User: How can an antibody grip a site where a helix runs into a loop and charged side chains lie among aromatic ones? Covering greasy surface is favorable, but polar groups that lose their water need new partners. The target is a putative bacterial ribose-5-phosphate isomerase B.

Target sequence: MSKTIVIGSDHGGFNLKKVLIEALQDWGYTVEDEGPDCLDSCDYPLFAAKVVDKIKADNEKLGVLICGTGQGMTMTANRMGVRAALCTNEFLARMSREHNDARILCLGERVTGQGVALGILKAFLETDFGGDRHQRRIDLIDTVSK

Starting antibody Fv: VH: EVQLVESGGGLIQPGGSLRLSCVVSGFDLDDHAMSWIRQAPGKGLEWVSVIGVFGQTRYADSVKGRFTISRDSSQNTLYLQMNSLRAEDTAVYYCARQYLLRLAWGQGTLVTVSS VL: DIQMTQSPSPLSASVGDRVTITCQASQDINNYLNWYQQKPGKAPKLLIHDASTLEAGVPSRFSGSGSGTDFTFTISSLQPEDIATYYCQQSKKWPLTFGGGTKVEIK

Here is the predicted structure of the unmutated complex.
């Protein structure tokens, strides 16, 4: 069971990031906020990289990345070699964990309202990886992409 | 109405064990991070332990390895198992619910560790 | 861990005085700070959350201000029923941490 969530955004995901940080605190998680600290325009790949690096360094941590649509964060994290899932509903969040062992949840502030995003995050965090034959397919993801 | 009622405190000798209980009502125990917070006589407030919504636990360094936080959701009860008690564990122990970044408190139960 | 330093402790004042208590965090906690009142033999009672927002039913003579690392709690006109110990508490990070407390007494 993860105790620490690493979270980051760009300016387009900043407000949703703050909402999620407060919920994570209420739920008893340690939150490592990789920024930004304000709404000033910024480059999402830089913040995605900060989160990805921490997830790579500690396999007990899970990550959250937010931008305007979630697409750029998802692309950056996956190109850096950490399984990231863009989820627009709770079913996708559950399956991304149970079947695909996703380590980073990606969200779009312009796509997903705050209440739905909280439900998606909760579903992501409460769901464990199913293991067994799913592990073999996870290993193939890493093999074919390298 | 949110209520938290602690029990199980008492007088115990150093090295002894005690289990505290906190029965809650007015909310679902599983929906909130729950803490034990203690206050030694005449002293300030010290956070002791938390159990998060998904069962994740954390402990203050001063109690790590000796205390175990747990819950029984079917009984709406939070527990603190205290082993290897020391004189410095003497305090009123409060049960507290975390919600919207603030705490709701019980009235506390006194634990006295003395020879 | 975020350390909270609270001053003064103790504090003596007369009925009607303006009482000011300060709280300093060891790192930036934005506005994630609560103020509690504790009377002898009672549990702490929330007065102010989010640094400056009064809890429902709390008299308007109580106020809070500040953000970042420096916070202030004020009783505009001390009343006899305000004799208590006051604690700040940061709510940004686990573990939750408290100031050392300020015991307010009537002189």
């Amino acid at each position: 069971m993860s105790k620490t969530i690493v979270i980051g955004s760009d300016h387009g995901g900043f407000n949703l990031k703050k909402v999620l940080i407060e919920a994570l605190q209420d739920w008893g998680y340690t939150v490592e906020d990789e920024g930004p600290d304000c709404l000033d325009s910024c480059d999402y790949p830089l913040f995605a990289a900060k989160v990805v690096d921490k997830i790579k360094a500690d396999n007990e941590k899970l990550g959250v990345l937010i931008c305007g649509t979630g697409q750029g964060m998802t692309m950056t994290a996956n190109r850096m070699g950490v399984r990231a899932a863009l989820c627009t509903n709770e079913f996708l969040a559950r399956m991304s964990r149970e079947h695909n062992d996703a380590r980073i949840l990606c969200l779009g502030e312009r796509v997903t309202g705050q209440g739905v995003a909280l439900g998606i995050l909760k579903a992501f965090l409460e769901t464990d990886f199913g293991g067994d034959r799913h592990q073999r397919r996870i290993d193939l993801i890493d093999t074919v992409s390298k | 109405e949110v209520q938290l009622v602690e029990s199980g405190g008492g007088l115990i000798q150093p090295g002894g064990s005690l289990r505290l209980s906190c029965v809650v009502s007015g909310f679902d125990l599983d929906d909130h991070a729950m803490s034990w917070i203690r206050q030694a006589p005449g002293k300030g407030l010290e956070w002791v332990s938390v159990i998060g919504v998904f069962g994740q636990t954390r402990y203050a360094d001063s109690v790590k390895g000796r205390f175990t936080i747990s819950r029984d959701s079917s009984q709406n009860t939070l527990y603190l198992q205290m082993n290897s008690l020391r004189a410095e564990d003497t305090a009123v122990y409060y049960c507290a619910r975390q919600y919207l970044l603030r705490l709701a408190w019980g009235q506390g139960t006194l634990v006295t560790v003395s020879s | 861990d975020i350390q909270m330093t609270q001053s003064p402790s103790p504090l003596s004042a007369s009925v009607g005085d303006r009482v000011t208590i300060t709280c300093q965090a060891s790192q930036d906690i934005n506005n994630y700070l609560n103020w509690y009142q504790q009377k002898p033999g009672k549990a702490p009672k929330l007065l102010i959350h989010d640094a400056s927002t009064l809890e429902a039913g709390v008299p308007s003579r109580f106020s809070g201000s500040g953000s970042g690392t420096d916070f202030t709690f004020t009783i505009s006109s001390l009343q006899p029923e305000d004799i208590a110990t006051y604690y700040c508490q940061q709510s940004k990070k686990w573990p939750l941490t408290f100031g050392g407390g300020t015991k307010v007494e009537i002189k």

Expert: It has to match shape and polarity together. All structures and binding effects discussed here are predictions, not measurements. Numbering runs sequentially along each chain, and each mutant is compared with the template, the best design so far.

User: What does heavy-chain p.Phe54Trp do in CDR-H2?

Expert: This mutant is expected to be a much weaker binder. Heavy-chain Phe54 nestles against target Met1, Tyr29, Lys122, Leu125 and Glu126. With tryptophan, no reliable binding arrangement emerges, perhaps because the double ring is too large for that space.

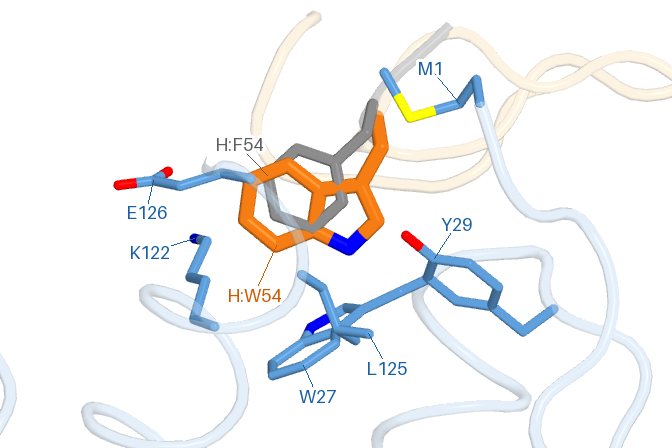
Heavy-chain p.Phe54Trp overlaid on the template's pose, with the old side chain gray, the new one orange, and target residues including Tyr29, Lys122 and Leu125 blue. In every panel, a dashed line is a polar contact in that particular model; the text follows the consensus of the predictions, so the two can differ.

User: What about heavy-chain p.Val53Ile with heavy-chain p.Leu101Gly?

Expert: The pair is expected to give a much weaker binder. In CDR-H2, Val53 touches target Trp27 and forms a backbone-to-backbone hydrogen bond with it. In CDR-H3, Leu101 lies against target Glu22 and Gln25 while its backbone bonds to Asp26. The mutant cannot be placed with confidence. Isoleucine may crowd its neighbors, and glycine may cost packing and loosen the loop, but their effects cannot be separated.

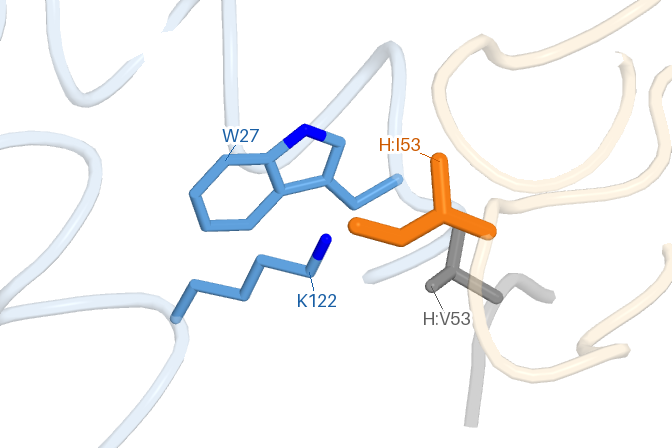
Heavy-chain p.Val53Ile with target Trp27 and Lys122.

User: And heavy-chain p.Gln56Tyr with light-chain p.Ser91Tyr?

Expert: A much weaker binder is expected. Gln56 in CDR-H2 hydrogen-bonds to the backbone of target Trp27 and rests on Tyr29, while Ser91 in CDR-L3 only grazes target Gln25. The added rings may be hard to accommodate, but there is no dependable complex to show which matters.

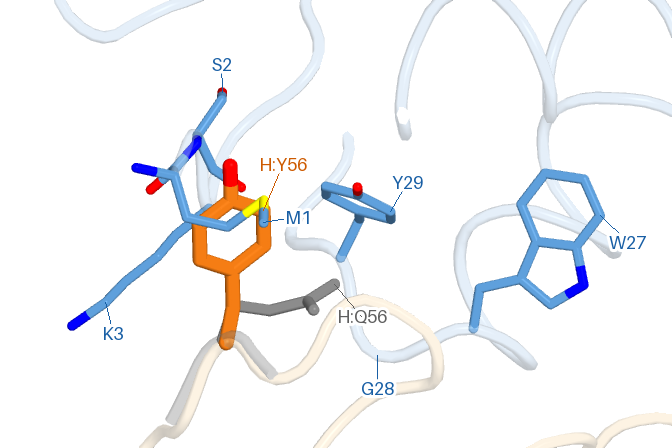
Heavy-chain p.Gln56Tyr overlaid on the template's pose, near target Lys3, Trp27 and Tyr29.

User: What does light-chain p.Ser91Tyr do alone?

Expert: By itself it is expected to make a much weaker binder. Like serine, the tyrosine scarcely reaches target Gln25. Elsewhere, heavy-chain Gln98 switches its hydrogen bond from target Asp26 to the Gln25 backbone, and light-chain Tyr32 loses its hold on target Glu22. The extra bulk seems to disturb its surroundings without earning a contact.

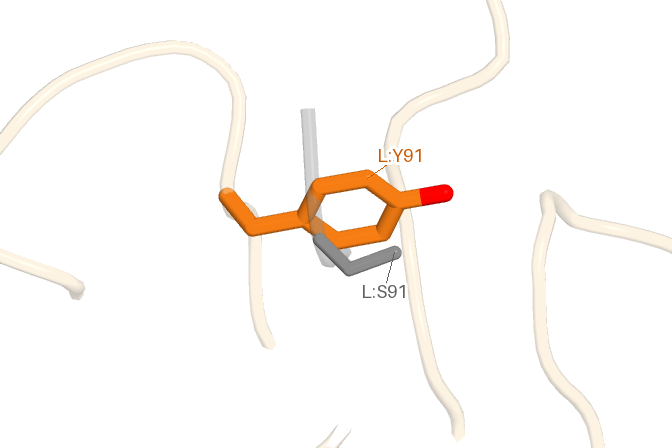
Light-chain p.Ser91Tyr, with no target residue near enough to draw.

User: How does heavy-chain p.Arg58Asn fare with light-chain p.Ser91Asn?

Expert: This mutant is expected to be a stronger binder, and both mutations enter the template. In CDR-H2, Asn58 gives up arginine's hydrogen bond to target Thr30, while light-chain Asn91 gains one to target Gln25. Heavy-chain Leu101 now presses on target Asp26, which loses its hydrogen bonds to heavy-chain Ala33 and Gln98. A compact amide at light-chain 91 plausibly reaches farther than serine without tyrosine's bulk, though neither mutation can be credited alone.

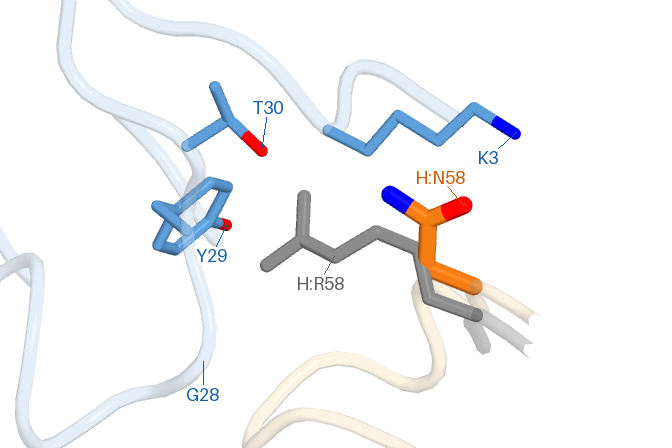
Heavy-chain p.Arg58Asn with target Lys3, Gly28, Tyr29 and Thr30.

User: What follows from heavy-chain p.Phe54Asp plus heavy-chain p.Tyr99Arg?

Expert: Against the new template, it is expected to be a much weaker binder. The template's Phe54 sits against target Tyr29, Lys122, Leu125 and Glu126, whereas Tyr99 in CDR-H3 merely brushes target Asp26. The mutant has no trustworthy pose. Replacing a ring with a negative charge near target Glu126 looks costly, but the arginine may contribute too.

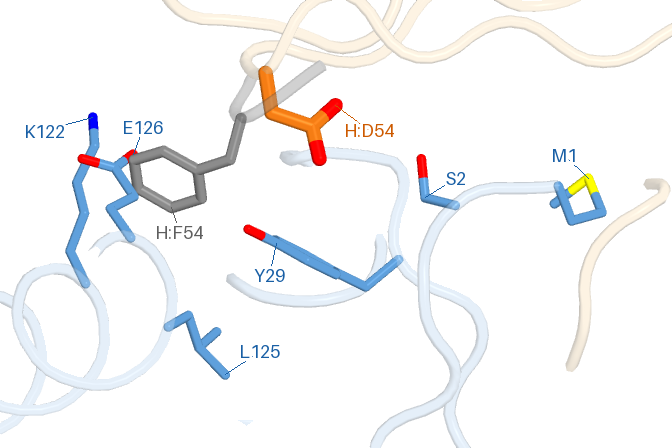
Heavy-chain p.Phe54Asp with target Tyr29, Lys122, Leu125 and Glu126.

User: And heavy-chain p.Gly55Phe with heavy-chain p.Gln98Val?

Expert: Together they are expected to yield a much weaker binder. In CDR-H2, Gly55 skims target Met1, and phenylalanine finds no lasting partner. In CDR-H3, valine loses most of Gln98's contact with target Asp26, possibly because it is shorter. Target Gln25 gains a bond to the light-chain Lys92 backbone but loses its bond to light-chain Asn91 and its packing with light-chain Trp94. Either mutation could be responsible.

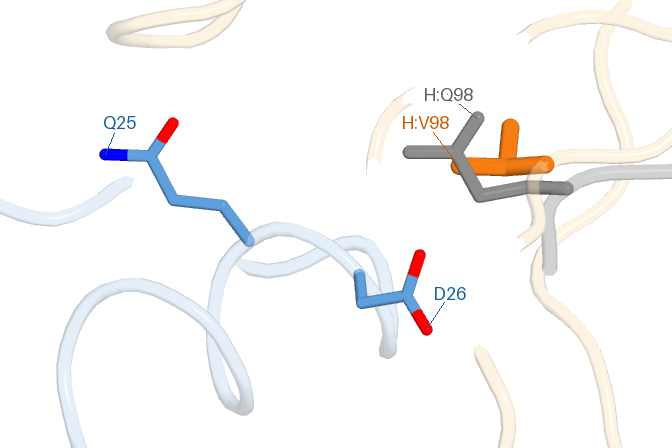
Heavy-chain p.Gln98Val with target Gln25 and Asp26.

User: What happens with heavy-chain p.Leu101Ser?

Expert: It is expected to be a much weaker binder. Serine keeps the backbone bond to target Asp26 and adds a hydrogen bond to Gln25, but leucine's packing against both disappears. Among other shifts, heavy-chain Ala33 regains its bond to target Asp26, light-chain Tyr32 lets go of target Glu22, and light-chain Asp28 approaches the like-charged target Asp37. The new hydrogen bonds apparently cannot replace leucine's nonpolar cover.

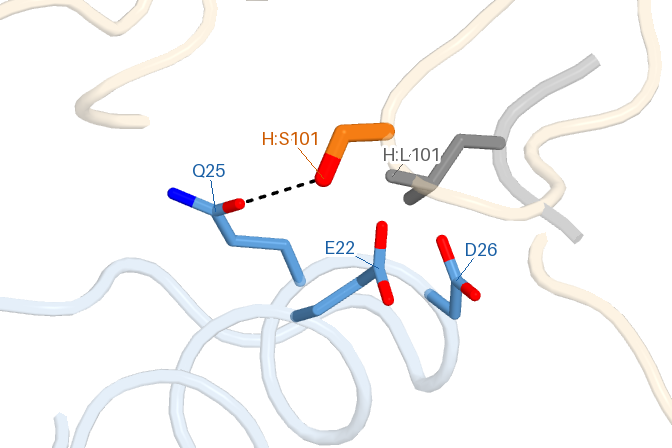
Heavy-chain p.Leu101Ser with target Glu22, Gln25 and Asp26.

User: How about light-chain p.Asn30Lys in CDR-L1?

Expert: A weaker binder is expected. Asparagine hardly meets target Lys18, and lysine is just as marginal beside target Asp33. Target Asp26 recovers hydrogen bonds to heavy-chain Ala33 and Gln98 but loses its packing with heavy-chain Leu101. These contacts do not clearly explain the decline.

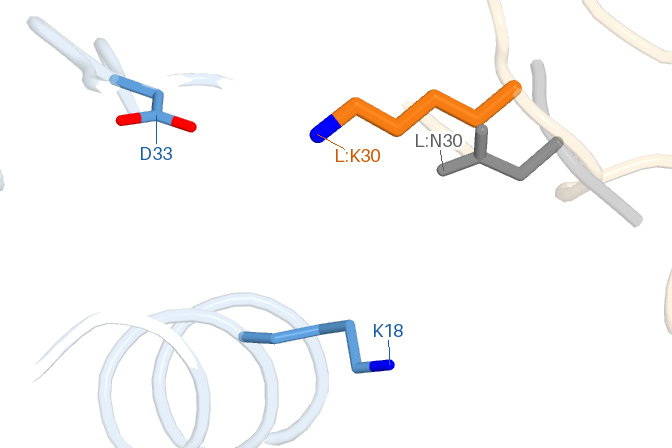
Light-chain p.Asn30Lys with target Lys18 and Asp33.

User: What of heavy-chain p.Leu101His with light-chain p.Lys93Ser?

Expert: This combination is expected to be a weaker binder. Histidine keeps the backbone bond to target Asp26 but no longer packs there, instead touching and hydrogen-bonding to Gln25 and Glu22, the latter through the target's backbone. In CDR-L3, position 93 stays at the fringe of target Gln25. Heavy-chain Gln98 gains a bond to target Asp26, and heavy-chain Thr57 loses one to target Lys3. A polar ring may fit less well than leucine, though its effect is not isolated.

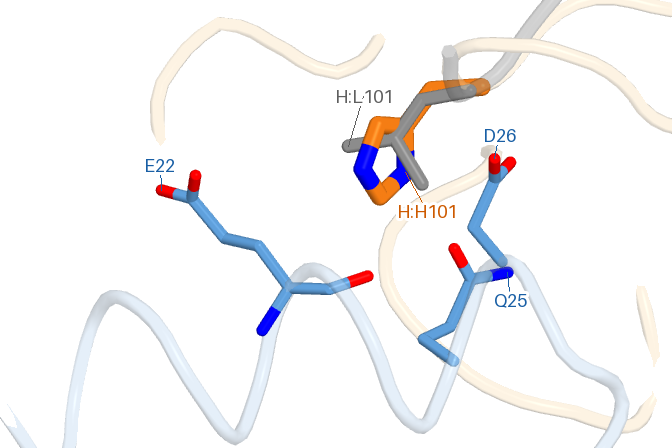
Heavy-chain p.Leu101His with target Glu22, Gln25 and Asp26.

User: What does heavy-chain p.Phe54Arg do?

Expert: The result is expected to be a much weaker binder. Arginine could in principle pair with target Glu126, but no convincing complex appears once the phenyl ring against target Tyr29 and Leu125 is gone. Alongside tryptophan and aspartate, this suggests a need for a nonpolar side chain of phenylalanine's size.

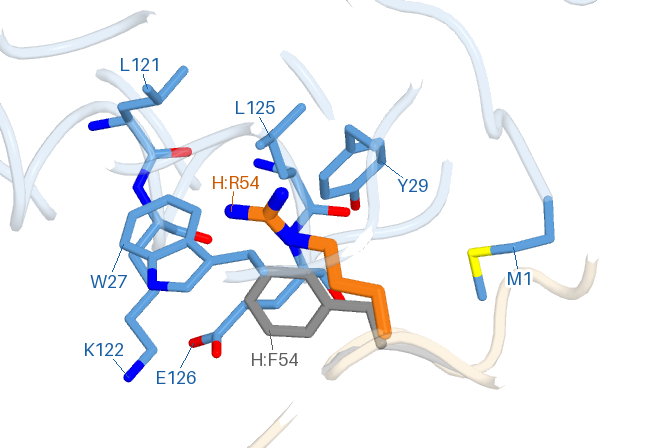
Heavy-chain p.Phe54Arg overlaid on the template's pose, near target Tyr29, Lys122, Leu125 and Glu126.

User: And heavy-chain p.Leu101Tyr?

Expert: It is expected to be a much weaker binder. Tyrosine retains the backbone bond to target Asp26 and the contact with Gln25, but shifts its other packing from Asp26 to Glu22, whose backbone it hydrogen-bonds. Heavy-chain Gln98 also gains a bond to target Asp26. The contacts alone do not explain so large a drop. Leucine's branched aliphatic shape may suit this spot better than either rings or small residues.

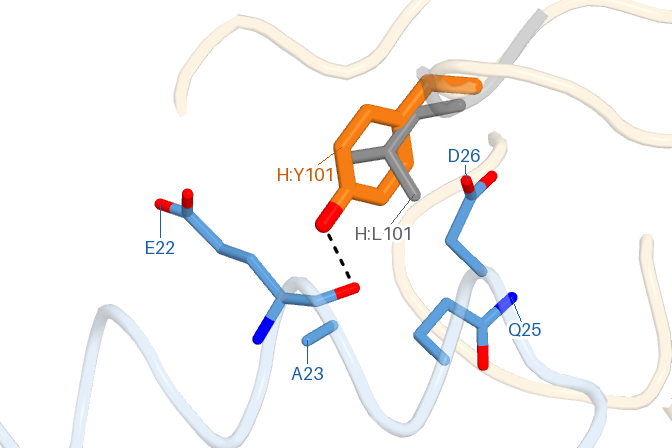
Heavy-chain p.Leu101Tyr with target Glu22, Ala23, Gln25 and Asp26.

User: What about light-chain p.Tyr32Asn in CDR-L1?

Expert: A stronger binder is expected, so this mutant becomes the template. Tyrosine leans on target Glu22 and hydrogen-bonds to it, whereas asparagine hardly reaches it. Meanwhile, the backbone of light-chain Trp94 gains a hydrogen bond to target Gln25. The smaller residue may let CDR-L3 settle more favorably. This also cautions against blaming earlier declines on the lost contact with target Glu22.

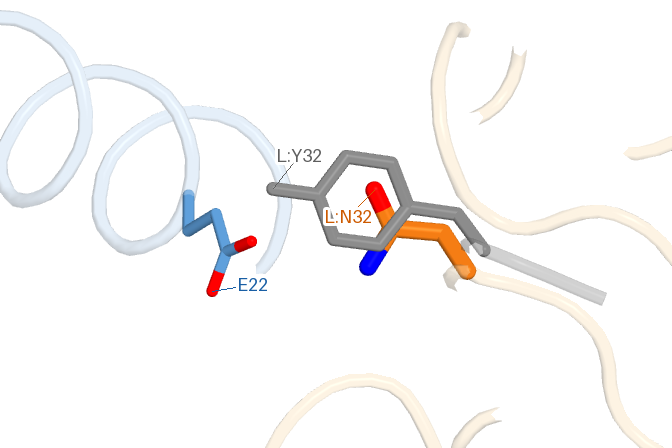
Light-chain p.Tyr32Asn with target Glu22.

User: How does heavy-chain p.Gln98Lys fare?

Expert: This mutant is expected to be a much weaker binder. The template's Gln98 hydrogen-bonds to the backbone of target Gln25 and lies against Asp26. Lysine might seem a natural partner for that acid, yet the mutant's placement is uncertain. Together with the valine mutant, this suggests that the position suits a long, neutral amide.

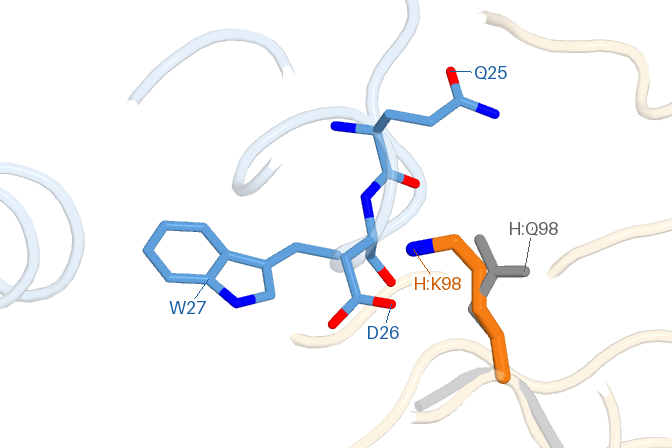
Heavy-chain p.Gln98Lys overlaid on the template's pose, near target Gln25, Asp26 and Trp27.

User: Which design comes out best overall?

Expert: The one carrying heavy-chain p.Arg58Asn with light-chain p.Ser91Asn and p.Tyr32Asn. It is expected to be a stronger binder than the starting antibody, and its interface is predicted with confidence.

Final sequence: VH: EVQLVESGGGLIQPGGSLRLSCVVSGFDLDDHAMSWIRQAPGKGLEWVSVIGVFGQTNYADSVKGRFTISRDSSQNTLYLQMNSLRAEDTAVYYCARQYLLRLAWGQGTLVTVSS VL: DIQMTQSPSPLSASVGDRVTITCQASQDINNNLNWYQQKPGKAPKLLIHDASTLEAGVPSRFSGSGSGTDFTFTISSLQPEDIATYYCQQNKKWPLTFGGGTKVEIK

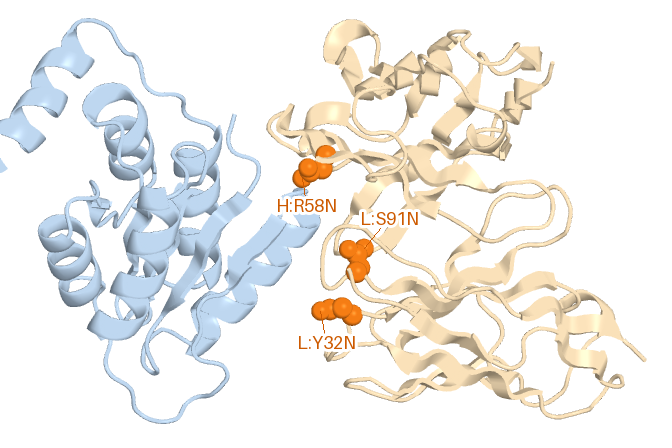
The whole final complex, with the target pale blue, the binder pale orange, and side chains that differ from the start as orange spheres.

User: So what does this target want from a binder?

Expert: The predictions favor a close fit around target Gln25 to Tyr29, secured largely by hydrogen bonds involving backbone. On the heavy chain, they favor a phenyl ring at 54 against target Tyr29 and Leu125, leucine at 101 over target Glu22, Gln25 and Asp26, and neutral glutamine at 98. Heavy-chain Val53 and Gln56 bond to the target Trp27 backbone, though neither is varied alone.

On the light chain, they favor compact asparagines at 32 and 91, with Asn91 and Trp94 holding target Gln25. The evidence for Asn91 is shared with heavy-chain Asn58.

They disfavor charge or extra bulk at heavy-chain 54, lysine at heavy-chain 98 or light-chain 30, small residues or rings at heavy-chain 101, and tyrosine at light-chain 91. An added hydrogen bond is not expected to make up for losing a side chain that fits.